Edits to a minibinder against a bacterial muconolactone isomerase domain

The target was a bacterial protein containing a muconolactone isomerase domain. Its binding site combined helices, loops and a short stretch of strand, with hydrophobic surface among charged side chains.

Target sequence: MKYLVIGNEGPGFFSSDEAIEIIENVVLPAFEELEELETEGSLVGGVPVGERSLAFIIEADSHDDVDRTLRSLPMWGAMEWEVTPLQDFELRTQQEREILKDLKKKS

Starting binder, 79 residues: MDIKLKLKRRKLLVKAYIESDKAFREWKKKTGGKDKEKEDEFFKILDIDKYVLDNFFELTDEEIKEYKEILKEIKKLLQ

Backbone model:
């Protein structure tokens, strides 16, 4: 099942020295993990242009699996996540066909 | 009031957060992350570390000390 994931993080950067340490030791390793997931085919996504956030689609069997994946990211695991299950287009096409069929019966 | 001392304390808290993050990554690499109870304890550590950094300028010294004691107790459970 596909899930749309939006992750919001406000960076705790106070100074250039702090930013260097957090980027090097937390942010870059977290992005390396995301790149690995993308290479495995487990997610497709990126960073919304001009935002300090994450937006991607991940395939998982359950919401619990998605949640554990997100929380396993170091700094990102402490973020606020919005997860929306996505319906396949094929299933939606069948639903719309049934709606159309029902509407034609009433006319 | 003592901004220079407060900023030095913040640097130590940033290093502690980095250490916590690294410990979680090493634990996950070594074990595969299969012990969900220990994983949840790591989540608590990282949540507390982030909360303290995000609210650093609003928190009192006593509040920060209290959070540090909570972190010590959680880390004992991971030993």
């Amino acid at each position: 099942m596909k899930y749309l994931v939006i992750g919001n993080e406000g960076p705790g950067f106070f100074s250039s020295d702090e930013a260097i340490e957090i980027i090097e030791n937390v942010v870059l390793p977290a992005f390396e993990e995301l790149e690995e997931l993308e290479t495995e085919g487990s997610l497709v996504g990126g960073v919304p242009v001009g935002e300090r956030s994450l937006a991607f689609i991940i395939e998982a069997d359950s919401h619990d699996d998605v949640d554990r994946t997100l929380r396993s990211l170091p700094m990102w695991g402490a973020m606020e996540w919005e997860v929306t299950p996505l319906q396949d287009f094929e299933l939606r096409t069948q639903q719309e066909r049934e709606i159309l069929k029902d509407l034609k019966k009433k006319s | 009031m003592d901004i220079k001392l407060k900023l030095k304390r913040r640097k130590l808290l940033v290093k502690a957060y980095i250490e916590s993050d690294k410990a979680f990554r090493e634990w996950k690499k070594k074990t595969g992350g299969k012990d969900k109870e220990k994983e949840d304890e790591f989540f608590k550590i990282l949540d507390i570390d982030k909360y303290v950094l995000d609210n650093f300028f609003e928190l009192t010294d006593e509040e920060i000390k209290e959070y540090k004691e909570i972190l010590k107790e959680i880390k004992k459970l991971l030993q």

All structures and effects described here came from computation, and none was measured experimentally. Every edit was made in the binder, and each mutant was compared with the parent sequence, the best design up to that point.

Mutant 1. Asp21Thr + Lys28Arg + Asp54Phe changed two residues in helix 1, which met target Val26 and grazed Ser72, respectively, and one in helix 2 without steady contact. In silico, affinity improved, and the mutant became the parent sequence. Phe54 packed on target Gly10, Pro11, Ala78, Met79 and Glu80, while Arg28 formed a salt bridge with target Glu33 and a hydrogen bond to the Ser72 backbone. Thr21 made only light contact, but binder Tyr17 gained contacts with target Val26, Pro74 and Gly77. Both the added burial and the charge pair plausibly helped.

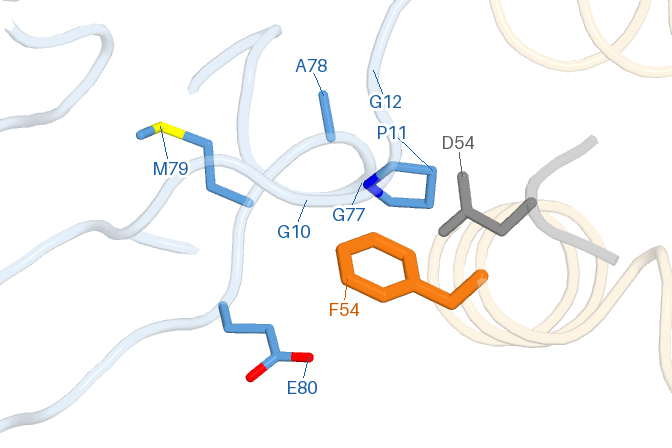
Asp54Phe near target Gly10, Pro11 and Ala78 to Glu80, with the old side chain gray, the new one orange and target residues blue. The close-ups each come from a single predicted structure, whose polar contacts are dashed; some don't hold up in repeat predictions, and the text doesn't count them.

Mutant 2. Phe24Leu + Arg25Met altered helix 1 residues that had packed on target Ser72 and Pro74, the arginine also pairing with Glu33. The predicted interaction was about as strong as before, and the parent sequence was kept. Leu24 only brushed the target, whereas Met25 lay against target Pro29 and Pro74. Nonpolar packing may have offset the lost salt bridge.

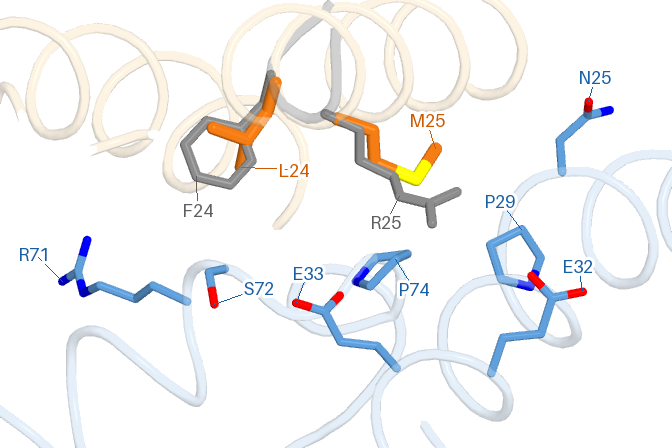
Phe24Leu and Arg25Met beside target Pro29, Glu33, Ser72 and Pro74.

Mutant 3. In Tyr17Trp + Phe24Ala + Glu39Pro, the tyrosine had packed on target Ile22, Val26 and Gly77 and hydrogen-bonded to the backbone of Pro74, Gly77 and Ala78. Binder Phe24 had touched target Ser72, and Glu39 had paired with target Arg68. The edits appeared to compromise predicted binding severely and were dropped. No reliable complex was obtained. Tryptophan lacks the tyrosine hydroxyl and proline could disrupt helix 2, so either might have contributed.

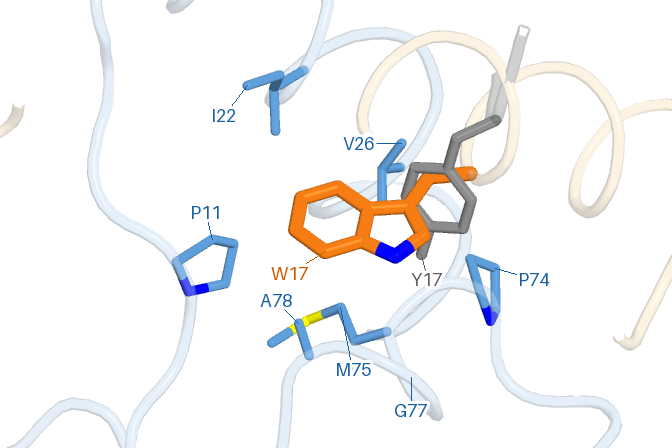
Tyr17Trp among target Ile22, Val26, Pro74, Gly77 and Ala78.

Mutant 4. Arg9His + Leu46Phe + Lys68Ile made one edit in each helix, and only the leucine had even grazed the target, at Arg71 and Trp76. The mutant was a much stronger predicted binder and became the parent sequence. Phe46 made the same marginal contacts, His9 and Ile68 made no steady ones, and a few interactions elsewhere disappeared. The contacts did not explain the gain.

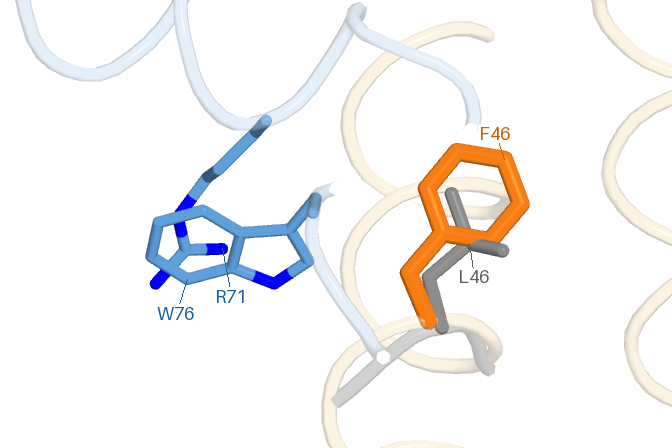
Leu46Phe next to target Arg71 and Trp76.

Mutant 5. Lys8Glu + Asp49Glu involved residues in helices 1 and 2 with no lasting target contact. The edits left the binder about equally potent in the model and were not retained. Neither glutamate engaged the target, which probably explained why even a charge reversal was tolerated.

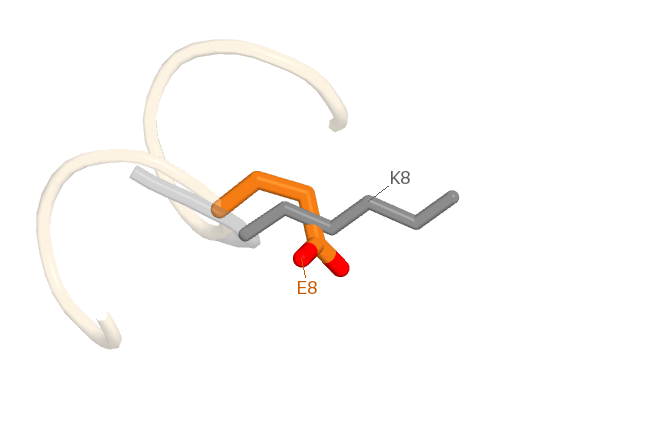
Lys8Glu, with no target residue close enough to draw.

Mutant 6. Lys8Glu + Ile64Thr combined the same reversal with an edit in helix 3, also away from the interface. With these edits, recognition was expected to continue essentially unaltered, and the parent sequence stood. Both new residues stayed clear of the target, and small contact gains elsewhere came with small losses.

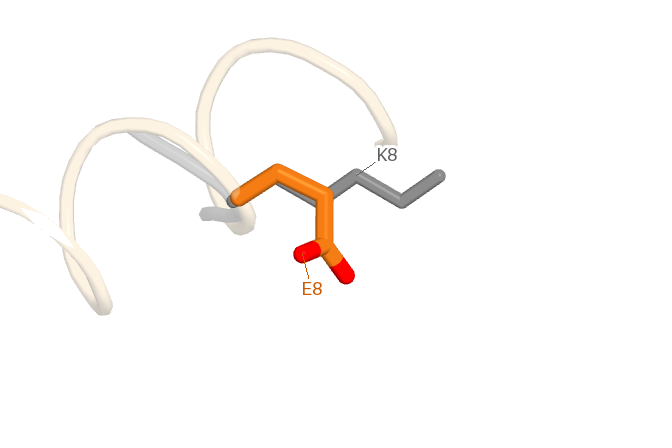
Lys8Glu in this mutant, again with no target residue in range.

Mutant 7. Arg10Phe + Arg25Ser removed two helix 1 arginines, the first paired with target Glu18, the second with Glu32 and Glu33 while resting on Pro29. Computed affinity declined sharply, and the edits were discarded. The binder could not be placed with confidence. Losing positive charge at two acidic patches was a likely cause, and serine, unlike the methionine of mutant 2, offered little packing in return.

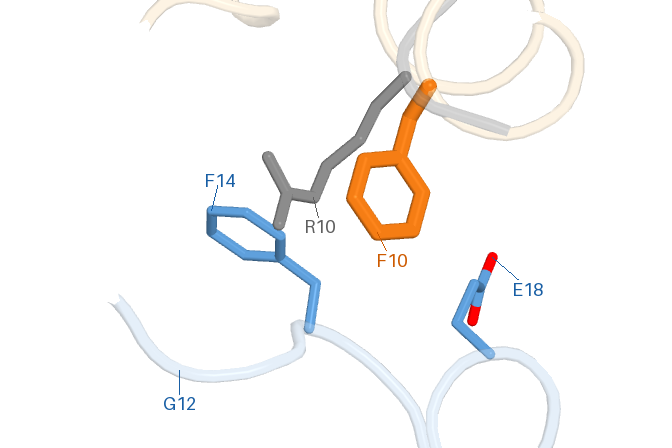
Arg10Phe near target Gly12, Phe14 and Glu18.

Mutant 8. In Lys22Glu + Phe46Val + Phe54Tyr, the lysine had hydrogen-bonded to target Asn25, Phe46 had skimmed target Arg71 and Trp76, and Phe54 had covered the patch around target Pro11 and Ala78. The edits made the modelled interaction weaker and were not kept. Glu22 lost the hydrogen bond and brought negative charge toward an acidic target helix, a possible penalty. Val46 packed on target Trp76, and Tyr54 gained backbone hydrogen bonds to target Met79 and Glu80 but lost packing on Met79.

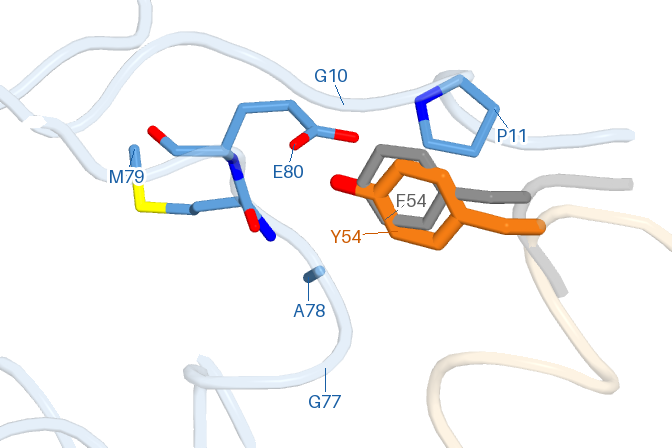
Phe54Tyr against target Gly10, Pro11, Ala78, Met79 and Glu80.

Mutant 9. Ile18Ser + Arg28His replaced a helix 1 isoleucine lying on target Glu21, Ile22 and Asn25, and the arginine paired with target Glu33. According to the calculations, binding suffered heavily, so the parent sequence remained. Ser18 hydrogen-bonded to target Glu21 but no longer packed on Ile22 or Asn25, and His28 had no steady partner. One new hydrogen bond apparently could not replace hydrophobic cover and a salt bridge.

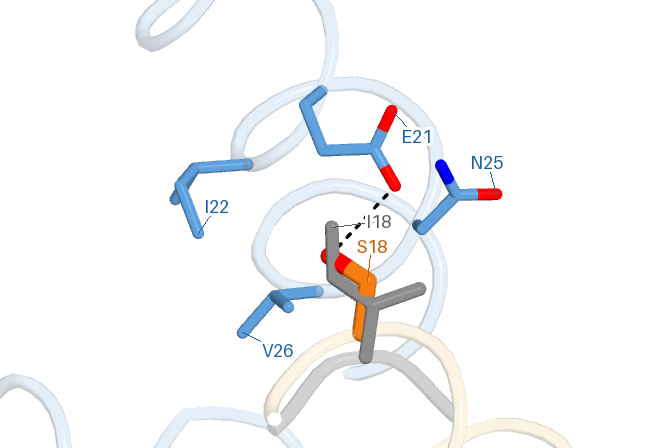
Ile18Ser facing target Glu21, Ile22, Asn25 and Val26.

Mutant 10. Phe42Trp + Lys75Leu changed residues in helices 2 and 3 that lacked steady target contact. The mutant was predicted to be a stronger binder and became the parent sequence. Neither new residue engaged the target, although binder Tyr17 traded a hydrogen bond to target Gly77 for packing on Ala78. Better packing within the binder was conceivable, but the contacts gave no clear reason.

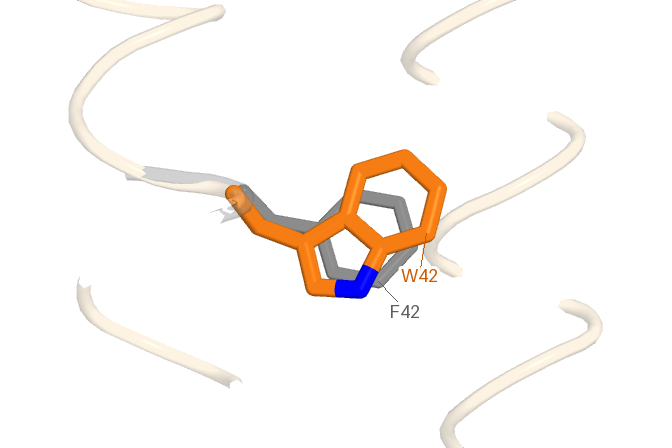
Phe42Trp, with no target residue near enough to show.

Mutant 11. Leu7Phe + Arg28Phe + Glu39Asp altered residues that had packed on target Phe14, paired with Glu33 and paired with Arg68, respectively. The edits rendered the binder far less potent in the model and were rejected. Phe7 still met target Phe14, but Phe28 lay on target Arg68 and Ser72, and the shorter Asp39 paired with target Arg71. Binder Arg25 also lost target Glu32. Disturbed charge pairing on both helices may have been responsible.

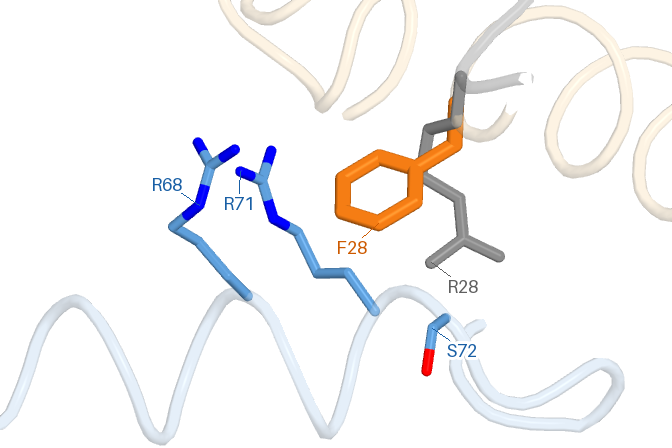
Arg28Phe near target Arg68, Arg71 and Ser72, with the old binder laid onto the new pose.

Mutant 12. In Arg25Lys + Phe46Tyr + Phe57Leu, the arginine had contacted target Pro29, Glu32 and Glu33, while the helix 2 phenylalanines had packed on target Trp76 and Phe14, respectively. Recognition was expected to deteriorate greatly, and the parent sequence was retained. No dependable binding arrangement emerged. Since methionine had been tolerated at position 25, the aromatic edits were plausible suspects, although neither was isolated.

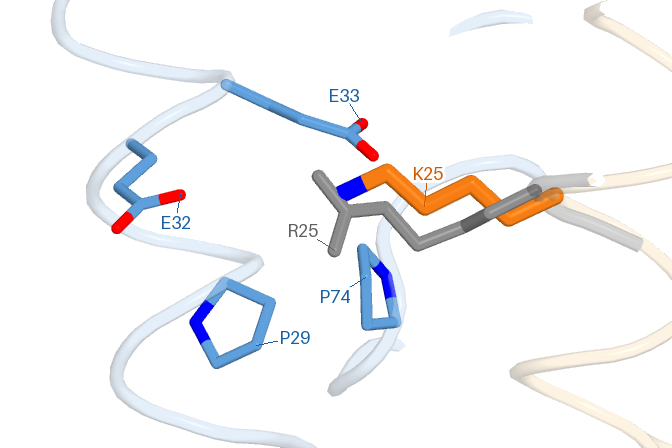
Arg25Lys beside target Pro29, Glu32, Glu33 and Pro74.

Mutant 13. Arg10Lys + Lys36Met + Phe57Lys changed two residues that packed on target Phe14, Arg10 also pairing with Glu18, and a lysine lying against the like-charged target Arg68. In silico, affinity fell steeply, and the edits were set aside. Lys10 kept the salt bridge and Met36 packed on target Arg68 without the repulsion, but neither Lys10 nor Lys57 packed on target Phe14. Uncovering that ring was the likeliest cost.

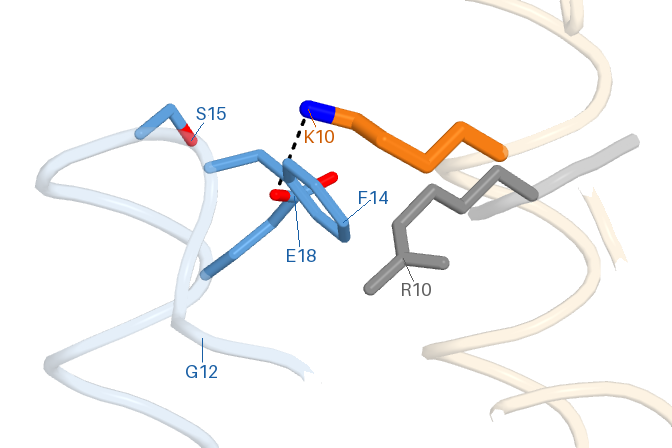
Arg10Lys near target Phe14, Ser15 and Glu18.

Mutant 14. Val14Phe + Tyr17Met + Asp40Trp replaced a valine on target Glu18 and Ile22, the tyrosine linking target Ile22 and Val26 to the Pro74–Ala78 segment, and an aspartate paired with target Arg68. The predicted interaction became much weaker, and the mutant was dropped. The new phenylalanine kept the valine's partners, but Met17 held no steady contact and Trp40 only grazed target Arg71. Losing the tyrosine's packing and hydrogen bonds probably compounded the lost salt bridge.

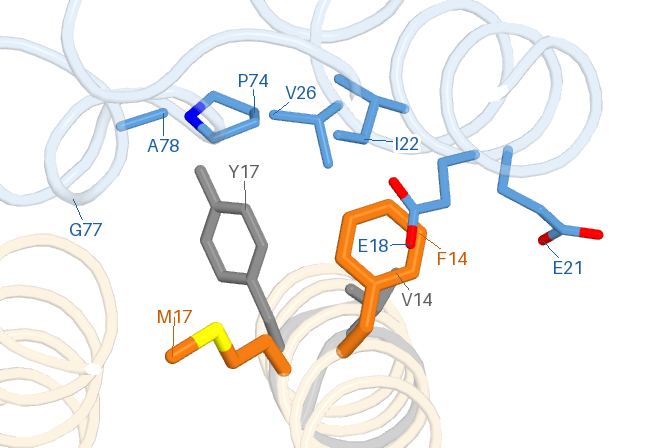
Val14Phe and Tyr17Met among target Glu18, Ile22, Val26, Pro74 and Ala78.

Mutant 15. Leu7Glu + Asp40Gln exchanged the leucine on target Phe14 and the aspartate paired with target Arg68. The edits appeared to compromise computed binding and were not carried forward. Neither new residue held a contact, consistent with glutamate being a poor partner for an aromatic ring and glutamine lacking the charge for a salt bridge.

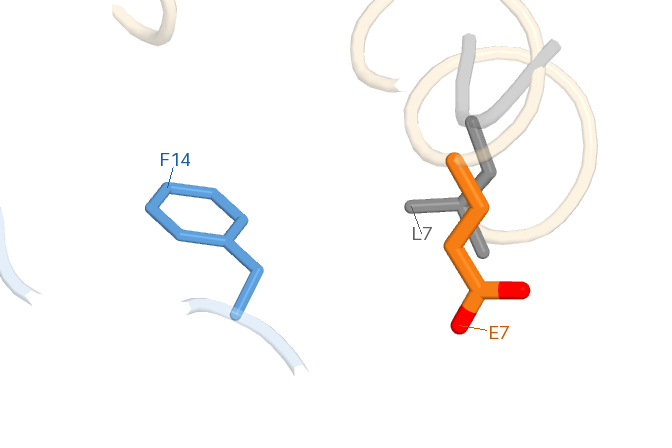
Leu7Glu beside target Phe14.

Mutant 16. Leu7Val + Phe43Trp changed the same leucine and a helix 2 phenylalanine that packed on target Arg68 and Arg71, with a backbone hydrogen bond to the latter. The mutant was a far weaker predicted binder and was discarded. Both new residues kept their packing partners, but the hydrogen bond disappeared, as did the salt bridge from binder Asp40 to target Arg68 and the packing of binder Tyr17 on target Ile22. The larger indole may have displaced its neighbors.

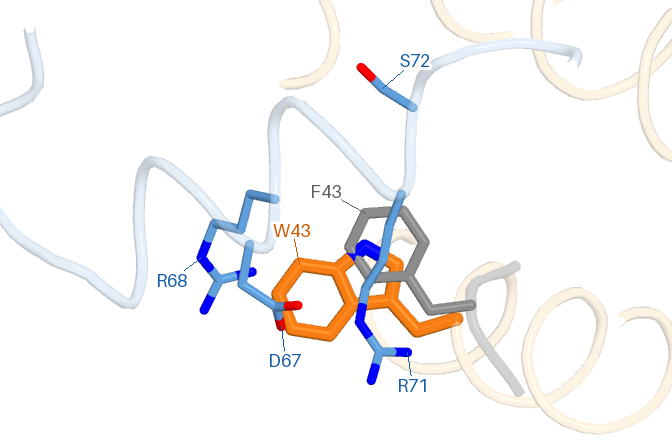
Phe43Trp near target Asp67, Arg68, Arg71 and Ser72.

Mutant 17. Ala16Val + Ile64Thr altered positions in helices 1 and 3 without steady target contact. The edits rendered the binder more potent in the model, and the mutant became the parent sequence. The contacts were unchanged and offered no explanation. Ile64Thr had been part of the neutral mutant 6, which hinted at a role for Val16, but the backgrounds differed.

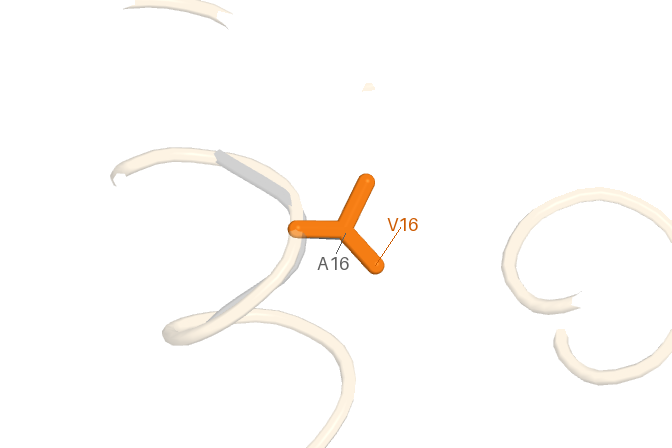
Ala16Val, with no target residue within drawing distance.

Mutant 18. Phe43Gln + Phe54Tyr + Phe57Val replaced three helix 2 rings, which had lain on target Arg68 and Arg71, the Pro11 and Ala78 patch, and Phe14, respectively. Recognition was expected to deteriorate markedly, and the parent sequence stood. Gln43 kept only target Arg71, Tyr54 behaved as in mutant 8, and the smaller Val57 still touched target Phe14. Binder Tyr17 lost packing on target Ile22 and Ala78. Reduced aromatic cover probably loosened the interface.

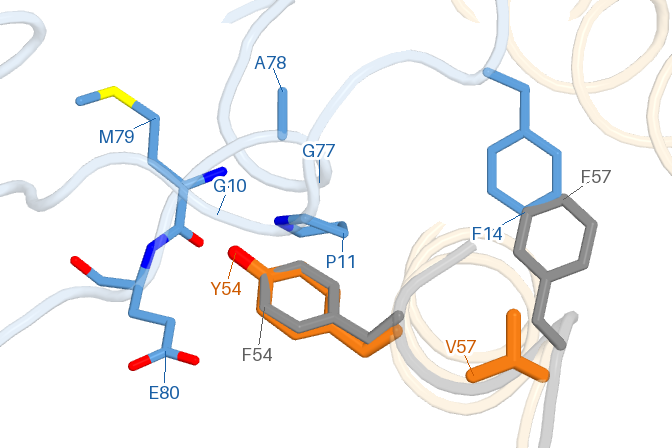
Phe54Tyr and Phe57Val near target Pro11, Phe14, Ala78 and Glu80.

The best design was mutant 17, which accumulated the edits of mutants 1, 4, 10 and 17. It was predicted to bind far better than the starting design, with a confidently modelled interface.

Final sequence: MDIKLKLKHRKLLVKVYIESTKAFREWRKKTGGKDKEKEDEWFKIFDIDKYVLFNFFELTDEETKEYIEILKEILKLLQ

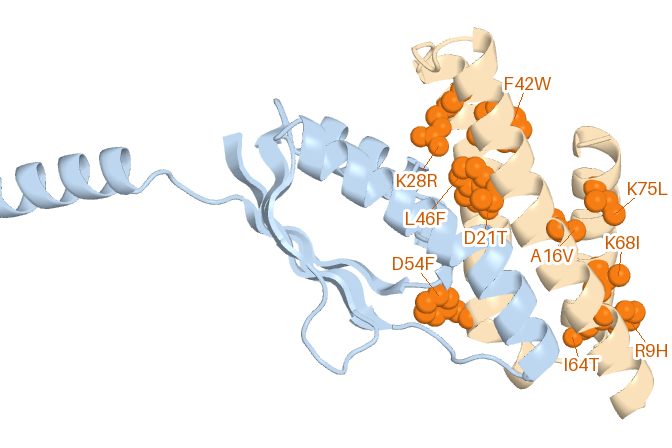
The final complex, with the target pale blue, the binder pale orange and side chains that differ from the start as orange spheres.

The predictions favored a hydrophobic interface flanked by complementary charges, although combined edits left individual contributions uncertain. On helix 1, they favored Tyr17, which packed and hydrogen-bonded to the target backbone, with aliphatic Val14 and Ile18 over target Ile22. Binder Leu7, Arg10 and Phe57 together covered target Phe14. On helix 2, phenylalanine was preferred at position 43 against target Arg68 and Arg71, at 46 against Trp76, and at 54 on the Pro11 and Ala78 patch.

The favored charges were binder Arg10, Arg25 and Arg28 opposite target Glu18, Glu32 and Glu33, with methionine tolerated at 25, and binder Glu39, Asp40 and Asp47 opposite target Arg68 and Arg71. The predictions argued against replacing Tyr17 or Phe57, putting polar residues on the hydrophobic contacts, resizing Phe43, or removing salt bridges without compensating packing. Several predicted gains came with edits outside the interface, so those positions also merited testing.